Fitting an antibody to a phage tail assembly chaperone

This site asks a binder to do two kinds of chemistry at once: cover greasy helical side chains without stranding their polar neighbours, and pair with a loop of mostly small, polar residues. The target is a phage tail assembly chaperone (TAC) family protein from Microbulbifer, possibly just one domain, and the binder is an antibody Fv. Nothing here is measured in a laboratory; every structure is computed, and every effect is judged from the predicted interface.

Target: MELTIESLQQQGAFSGPPVERAITWKQGEQELTATVYVRRLSYHSAVSDVAALRGEGDVIAGRIAACIVDVEGKPVFTPKDITGEADPERGPLNANLTQALLLEIGAVNNLGKTPSSVS

Starting Fv: VH: QVQLQQSGTELMRPGASVKISCKAFGYTSYYEIENWMKQRPGQGLDWIGYIFPVLGLVTNNRKFKGKATLTVDRSSSTAYMELSSLTSEDSAVYYCARNDFFSSYFDYWGQGTLVTVSA VL: DIVLTQSPTYLAVSLGQRATISCRASESVIKDDDDYLHWYQQKPGQPPKLLIYRASRLASGIPARFSGSGSRTDFTLTINPVETDDVATYYCQQGASESVTFGSGTKLEIK

Computed backbone of the complex, before any changes:
Amino acid sequence: MELTIESLQQQGAFSGPPVERAITWKQGEQELTATVYVRRLSYHSAVSDVAALRGEGDVIAGRIAACIVDVEGKPVFTPKDITGEADPERGPLNANLTQALLLEIGAVNNLGKTPSSVS
Amino acid sequence: QVQLQQSGTELMRPGASVKISCKAFGYTSYYEIENWMKQRPGQGLDWIGYIFPVLGLVTNNRKFKGKATLTVDRSSSTAYMELSSLTSEDSAVYYCARNDFFSSYFDYWGQGTLVTVSA
Amino acid sequence: DIVLTQSPTYLAVSLGQRATISCRASESVIKDDDDYLHWYQQKPGQPPKLLIYRASRLASGIPARFSGSGSRTDFTLTINPVETDDVATYYCQQGASESVTFGSGTKLEIK
């Protein structure tokens, strides 16, 4: 194919709009549900991942912050909201919710479709 | 490119506890899940559970609750499984294995640790 | 728990012929539009080795004479042609539910 904006759009090379997903997680003995909007991984999430690999941030918190948005497309979390650094009394995000958000990011982005390493 | 090396054979008496280790060498990611499997001689595989080191989440197979305790030392890339109140039914080869959080198959396995419990 | 039933338990196949191993799940293993059913080969004294992932995808370094098929609850591992190096026990595994389970295994021998 010829490399153009149009051909790349037809091949799905751009992230596109956020995808609405329903999530469920356990908090104590309760099972909670929420609606979330998930962005596909893109340049911005790649930059966050690289920064974390260099010790400049948390990989998981960065990915969630980059991918989880509200209905208007604005990030719901900062990385520090997730790690708990934003408010010590509030603390880090519930671990089950964090896992549920990661699962939805994986689902929307088709992650885990190939073995993690090839030799 | 990950290699998993488990601790050596354990010869144990009933009622004792044993802690076996699984150390990872090579590239690791924040998304790797540490799993443990039990295989009795000439038999199939039982999944014991996993730990997600970054989130500190442990999920155990109900059959192994109270029997197996899973921990990890992230600084040394070493996972541990402690088996308590040993009986002859615990005599088996125990494997550690890794999957990426977004995948559900195991492409990296340790060499296995033989635990023998004899009266 | 999702129960995986393999058949046959023992399979004797002539060298150069086709071996067919079945795995049936007690409930669907579809998750995120994909079958979370995987196949492993295990030789004595060794850990399992991944052969096929997501029902039909060949793992890296695995010969093309191994193939997987099926969907939802009924799955097949095919070895064609069978070679002497294929003498081993084969397991299916599902990862669709929170609790991972393995099939009971199929031991392949050359007759």

Binder residues carry H: (heavy chain) or L: (light chain), and unprefixed residues belong to the target. Numbering is sequential along each chain, not by an antibody scheme. The starting design is the first lead.

Round 1. The mutations are H:p.Tyr31Phe/H:p.Phe101Asp/H:p.Tyr108Glu. H:Tyr31 rests on Val59 and Ile60 and hydrogen-bonds to Arg63, H:Phe101 covers Gln99, Leu102 and Leu103, and H:Tyr108 touches Ser117. If we swap these in, does the binder hold on any differently? Prediction: yes, it loses hold. No reliable pose emerges. Deleting a bonding hydroxyl and pushing a carboxylate against leucines are both plausible costs.

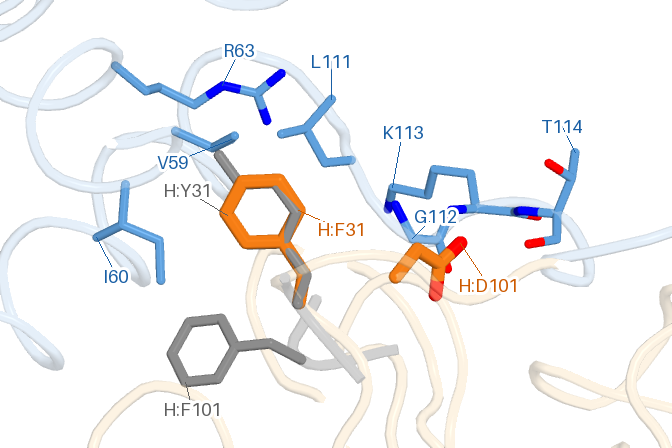
H:p.Tyr31Phe/H:p.Phe101Asp laid onto the earlier pose near Val59, Ile60 and Arg63, with old side chains gray, new ones orange and target residues blue. These views use one predicted model apiece and draw its polar contacts as dashes; the text counts only contacts that most of the models share.

Round 2. In H:p.Asp107Ser/L:p.Ser60Gly, the aspartate being replaced hydrogen-bonds to the Ser116 backbone, and the serine touches Val118. Which binds more strongly, variant or current lead? Prediction: neither; they look equivalent, so the lead stays. Both positions lose contact, while L:Arg54 gains a bond to the Lys113 backbone. These contacts near the target's end seem dispensable, or easily compensated.

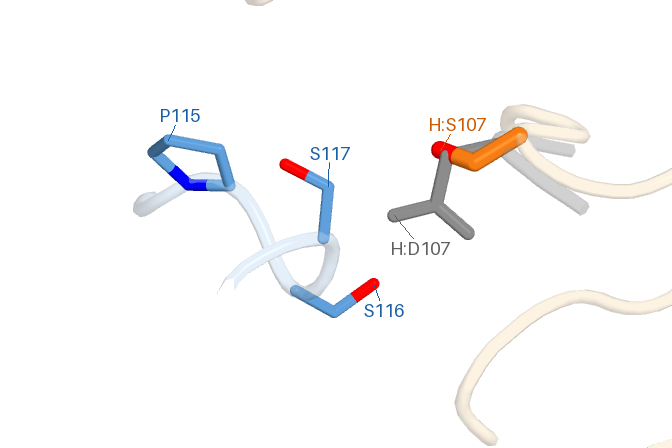
H:p.Asp107Ser beside Pro115, Ser116 and Ser117.

Round 3. Next comes H:p.Tyr50Arg/H:p.Phe101Tyr/H:p.Phe102Leu. H:Tyr50 hydrogen-bonds to Gln99, while the two CDR-H3 phenylalanines together cover Gln99, Leu102, Leu103, Gly106 and Leu111. Would this compromise the hold? Prediction: yes, it likely would. The variant cannot be placed with confidence. Adding a hydroxyl and removing a ring may spoil the greasy patch, but blame cannot be divided among the three mutations.

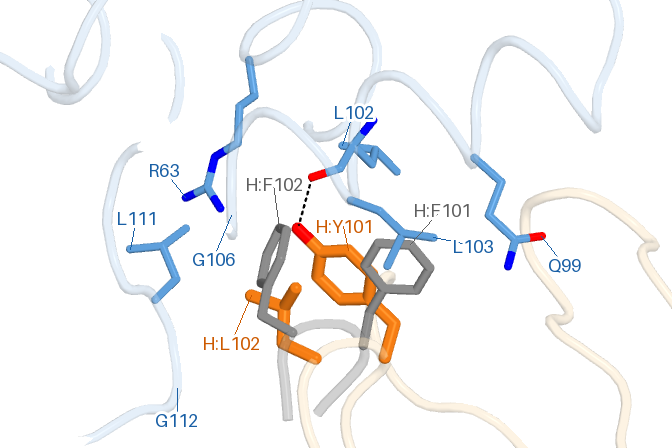
H:p.Phe101Tyr/H:p.Phe102Leu among Gln99, Leu102, Leu103, Gly106 and Leu111.

Round 4. H:p.Phe52Val/H:p.Phe102Leu replaces two rings that lean on Leu102, the second also reaching Gly106 and Leu111. Is this positive, negative or null for affinity? Prediction: negative, most likely. The modelled docking becomes uncertain. The replacements are still nonpolar, which suggests that size and shape matter as well as greasiness.

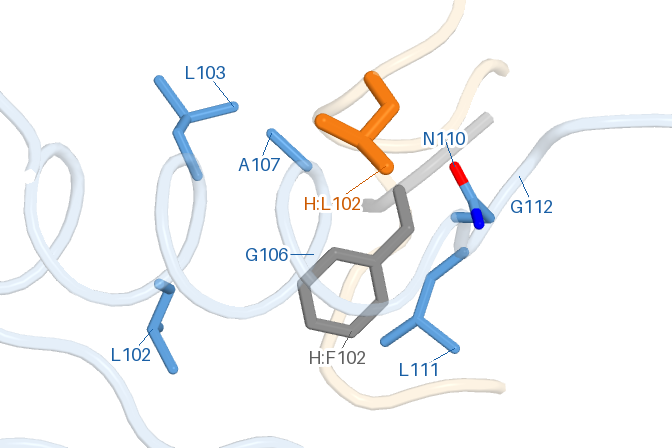
H:p.Phe102Leu near Leu102, Gly106 and Leu111.

Round 5. H:p.Phe102Ile/H:p.Asp107Glu alters the ring over Leu102, Gly106 and Leu111 and the aspartate bonded to Ser116. Is binding enhanced? Prediction: no, diminished. There is no dependable pose to inspect. Since position H:107 tolerated serine, suspicion falls on the lost ring: glycine leaves a flat spot on a helix that an aromatic face may cover better than a branched chain.

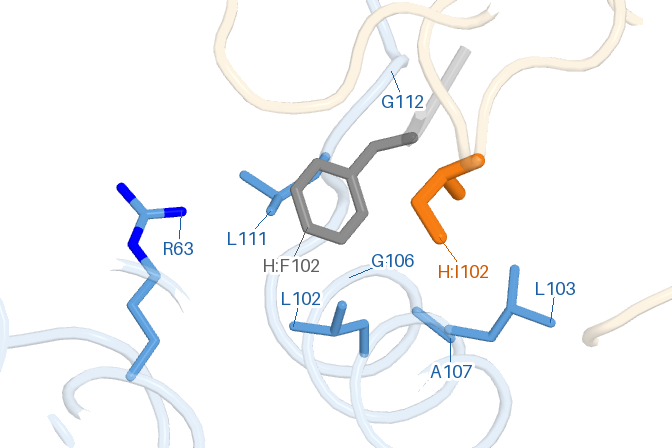
H:p.Phe102Ile facing Leu102, Gly106 and Leu111.

Round 6. H:p.Tyr31Val/H:p.Tyr50Asp/L:p.Tyr53Lys exchanges the tyrosines bonded to Arg63 and Gln99, plus a framework tyrosine lying on Thr114 and Pro115. With these swapped in, does the hold change? Prediction: yes, it loosens. No convincing complex forms in the model. Valine cannot make the side-chain bond, aspartate has less reach, and lysine adds positive charge near Lys113; any of these could contribute.

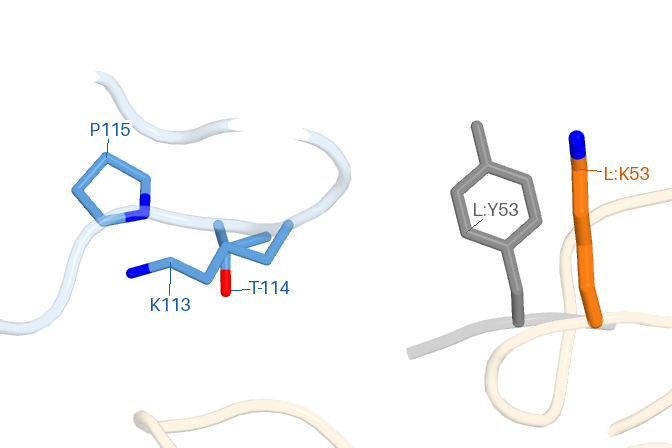
L:p.Tyr53Lys alongside Lys113, Thr114 and Pro115.

Round 7. In H:p.Leu55Trp/L:p.Tyr53Arg, the original leucine sits against Thr98 and Gln99, and the tyrosine against Thr114 and Pro115. Which ranks as the stronger binder? Prediction: the current lead. The variant's position is unresolved. Tryptophan may crowd the helix, or arginine may be unwelcome where L:Arg54 and L:Arg57 already approach Lys113.

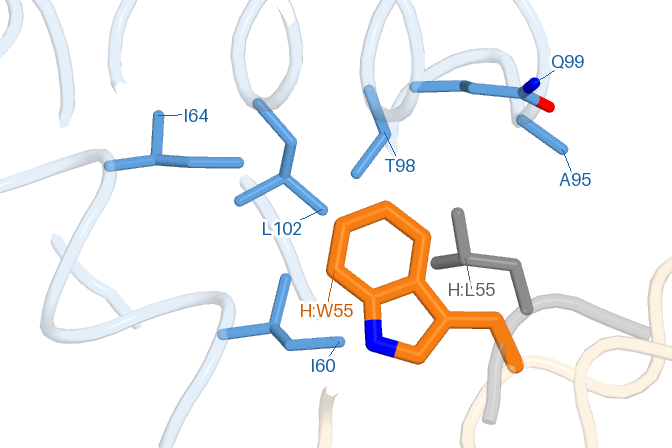
H:p.Leu55Trp laid onto the earlier pose near Ile60, Thr98 and Gln99.

Round 8. H:p.Asn99Asp/L:p.Ala59Glu changes two residues with no lasting target contact. Is the hold likely to suffer? Prediction: yes, it probably does. No trustworthy pose results, and the contacts do not explain why. The added negative charges might disturb the binder's own loops.

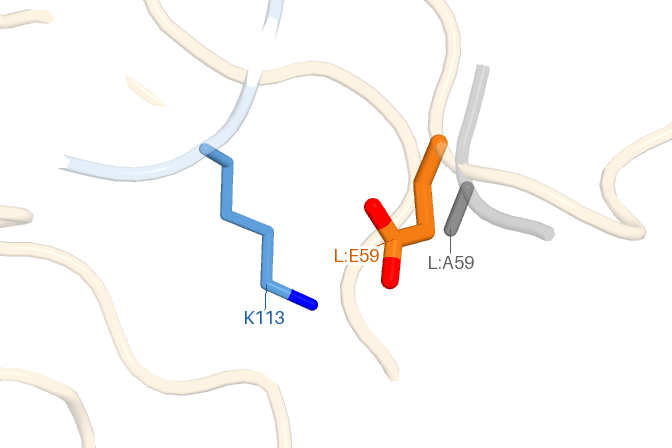
L:p.Ala59Glu shown with Lys113.

Round 9. The mutations are H:p.Tyr30Pro/H:p.Ser103Arg/L:p.Ala96Leu. H:Tyr30 touches Val59, H:Ser103 touches Gly112, and L:Ala96 has no steady partner. Do they rate as positive, negative or null for affinity? Prediction: positive, most likely, and all three carry forward. H:Pro30 keeps Val59, and L:Leu96 stays off the target. H:Arg103 retains Gly112, reaches Ser116 and hydrogen-bonds to the Thr114 backbone, although L:Asp32 slips off Ala107 and L:Arg54 stops packing on Lys113. A long hydrogen-bond donor plausibly suits this exposed backbone, but its effect is not isolated.

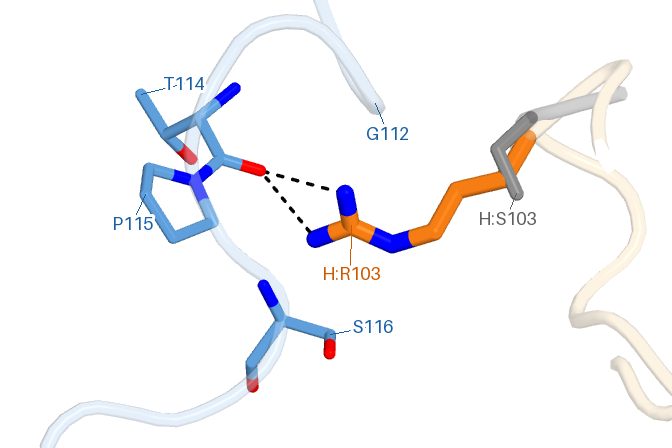
H:p.Ser103Arg along Gly112, Thr114, Pro115 and Ser116.

Round 10. H:p.Arg103Asn/H:p.Asp107Asn/L:p.Asp32Ser replaces that arginine on the target loop, an aspartate now only brushing Ser116, and another that forms a salt bridge with Arg21 in the current lead. Is binding enhanced? Prediction: no, diminished. H:Asn103 keeps only Gly112, L:Ser32 just grazes Ala107, and packing fades between H:Phe52 and Ile60 and between L:Asp34 and Lys113. A new bond from H:Asn107 to Ser116 apparently cannot repay the lost reach and salt bridge.

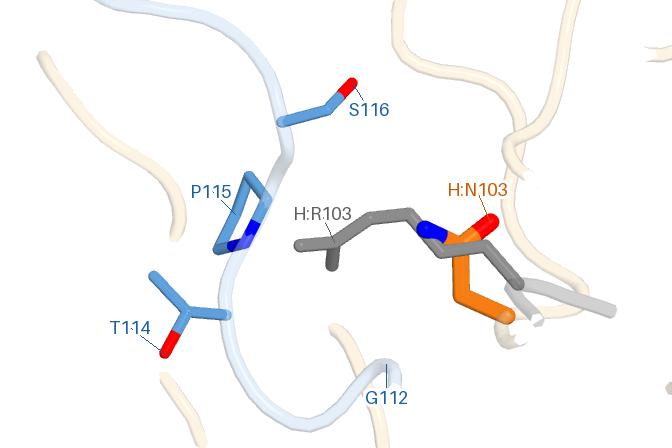
H:p.Arg103Asn next to Gly112, Thr114, Pro115 and Ser116.

Round 11. H:p.Leu55Ile/H:p.Asp100Leu alters the leucine on Thr98 and Gln99 and an aspartate without steady target contact. Does the binder hold on differently after this swap? Prediction: yes, it holds far less well. The model finds no credible placement. Isoleucine is the milder change, so the aspartate may be supporting the shape of CDR-H3, though the contacts cannot show this.

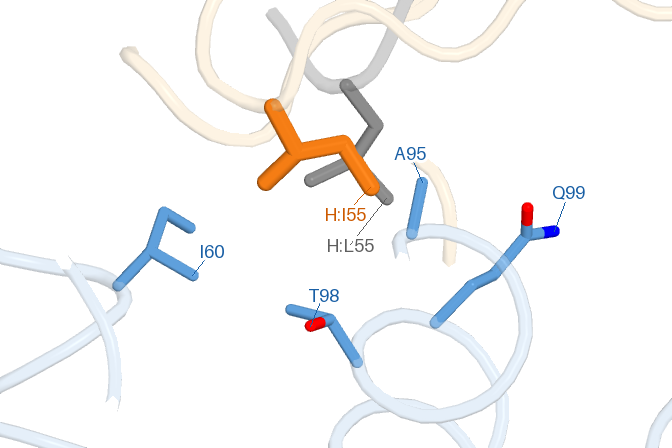
H:p.Leu55Ile near Ile60, Ala95, Thr98 and Gln99.

Round 12. In H:p.Phe101Leu/H:p.Ser104Gln/L:p.Asp33Gly, only the phenylalanine has steady partners: Gln99, Leu102 and Leu103. Which binds more strongly, variant or current lead? Prediction: the variant appears stronger, and it becomes the lead with all three mutations. H:Leu101 keeps the same partners, and the other two positions remain off the target. H:Phe52 trades Ile60 for Gln99, and H:Phe102 loses Leu102. Leucine may nest more comfortably against the helix, or the other mutations may help indirectly.

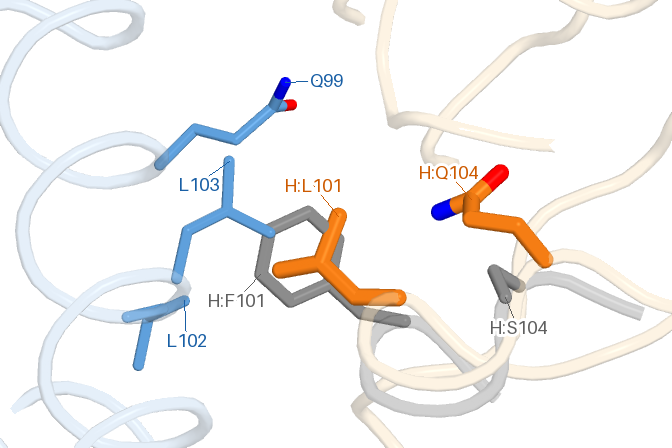
H:p.Phe101Leu/H:p.Ser104Gln with Gln99, Leu102 and Leu103.

Round 13. H:p.Tyr27Thr/L:p.Tyr53Phe changes one tyrosine that lacks target contact and another that now only skims Pro115. Would this compromise the hold? Prediction: unlikely; it probably stays the same, and the lead is kept. H:Thr27 finds no partner, while L:Phe53 lies on Thr114 and Pro115. H:Asp107 gains a bond to Ser116, and L:Arg57 packs against Lys113. The hydroxyl at L:53 seems optional, and extra contacts need not bring a gain.

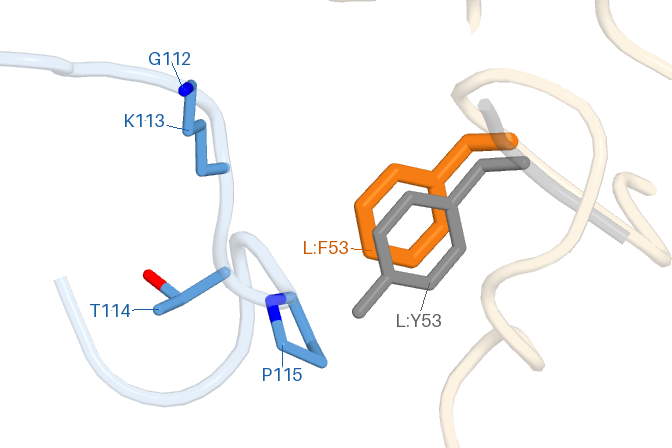
L:p.Tyr53Phe beside Thr114 and Pro115.

Round 14. The mutations are H:p.Tyr31Arg/H:p.Leu101Phe/L:p.Tyr53Phe. H:Tyr31 lies against Ile60, Arg63 and Leu102 and bonds to Arg63; H:Leu101 covers Gln99, Leu102 and Leu103; L:Tyr53 skims Pro115. Positive, negative or null for affinity? Prediction: strongly negative, most likely. No pose is well supported. Both phenylalanines appear in earlier docked designs, so the main suspect is H:Arg31, which removes a ring and would set positive charge against Arg63.

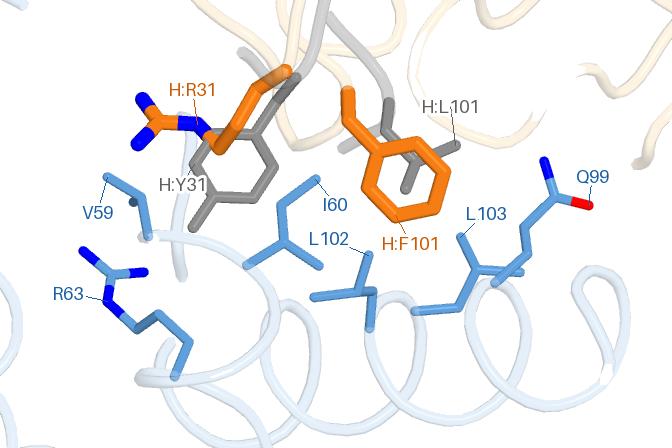
H:p.Tyr31Arg/H:p.Leu101Phe around Ile60, Arg63, Gln99, Leu102 and Leu103.

Round 15. In H:p.Tyr50Arg/H:p.Phe52Pro/L:p.Arg57Gln, the outgoing tyrosine bonds to Gln99, the phenylalanine covers Gln99 and Leu102, and the arginine bonds to the Lys113 backbone. Is binding enhanced? Prediction: no, greatly diminished. None of the replacements keeps a steady target contact. Losing both CDR-H2 rings probably uncovers the helix, and proline may also distort the binder's loop.

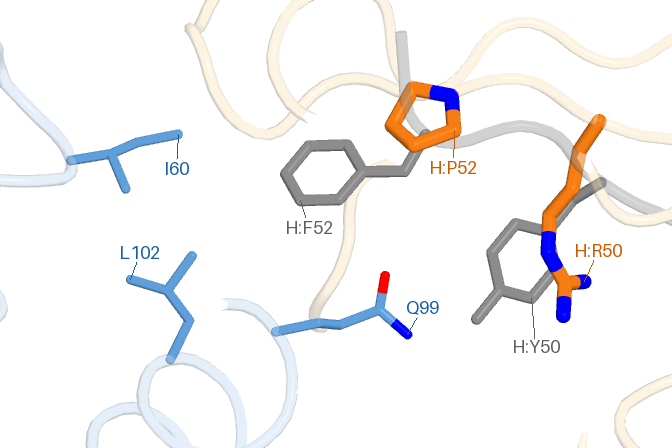
H:p.Tyr50Arg/H:p.Phe52Pro opposite Ile60, Gln99 and Leu102.

Round 16. H:p.Ile33Arg/H:p.Leu55Ile changes an isoleucine without a steady partner and the leucine on Thr98 and Gln99. If we swap these in, does the hold differ? Prediction: yes, the binder holds on better, and both mutations are kept. H:Arg33 hydrogen-bonds to Gln99, and H:Ile55 adds Ile60 to its contacts. Elsewhere H:Phe52 regains Ile60, H:Asp107 bonds to Ser116, and L:Lys31 forms a salt bridge with Glu104. Satisfying Gln99 while extending the packing may explain the gain. H:Ile55 also features in round 11, so that setback more likely reflects H:p.Asp100Leu or the different background.

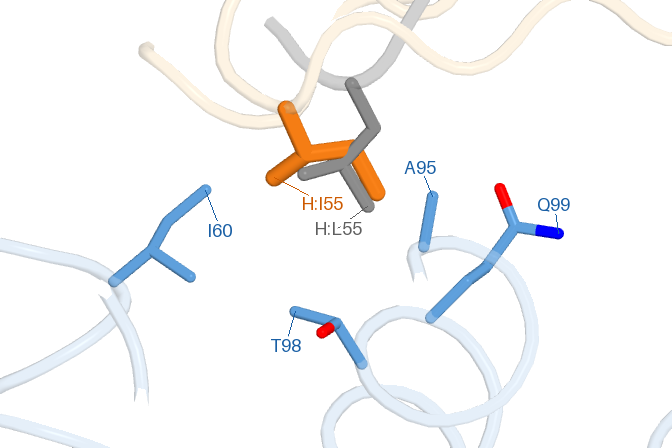
H:p.Leu55Ile among Ile60, Ala95, Thr98 and Gln99.

The round 16 design is the best overall, combining the mutations of rounds 9, 12 and 16. It is predicted to bind far better than the start, with moderate confidence in the modelled interface.

Final Fv: VH: QVQLQQSGTELMRPGASVKISCKAFGYTSPYERENWMKQRPGQGLDWIGYIFPVIGLVTNNRKFKGKATLTVDRSSSTAYMELSSLTSEDSAVYYCARNDLFRQYFDYWGQGTLVTVSA VL: DIVLTQSPTYLAVSLGQRATISCRASESVIKDGDDYLHWYQQKPGQPPKLLIYRASRLASGIPARFSGSGSRTDFTLTINPVETDDVATYYCQQGLSESVTFGSGTKLEIK

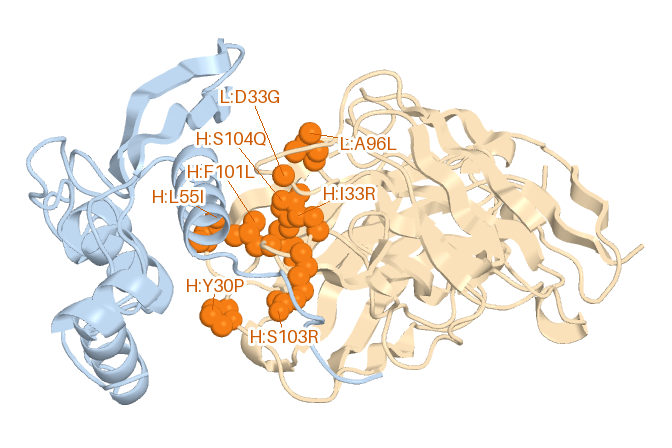
The final complex, with the target pale blue, the binder pale orange and side chains that differ from the start as orange spheres.

What does this target want? Although no mutation is tested alone, the predictions favor a nonpolar cover over its helices: aromatic rings at H:52 and H:102, leucine at H:101, and medium-sized aliphatic side chains at H:54, H:55 and H:57. They also favor partners for the polar groups there, with H:Tyr31 bonding to Arg63, and H:Tyr50 and H:Arg33 to Gln99.

Along the target loop, the models prefer a long donor, H:Arg103, for the Thr114 backbone, and an uncharged ring at L:53 by Pro115. The light chain borders the site with salt bridges: L:Asp32 to Arg21, L:Asp34 to Lys113, L:Lys31 to Glu104 and L:Glu98 to Lys26.

The predictions argue against shrinking the rings at H:52 and H:102, replacing the tyrosines at H:31 and H:50, putting polar groups at H:101 or tryptophan at H:55, and placing positive charge at H:31 or L:53. They also counsel care with H:Asn99 and H:Asp100, which may matter without touching the target.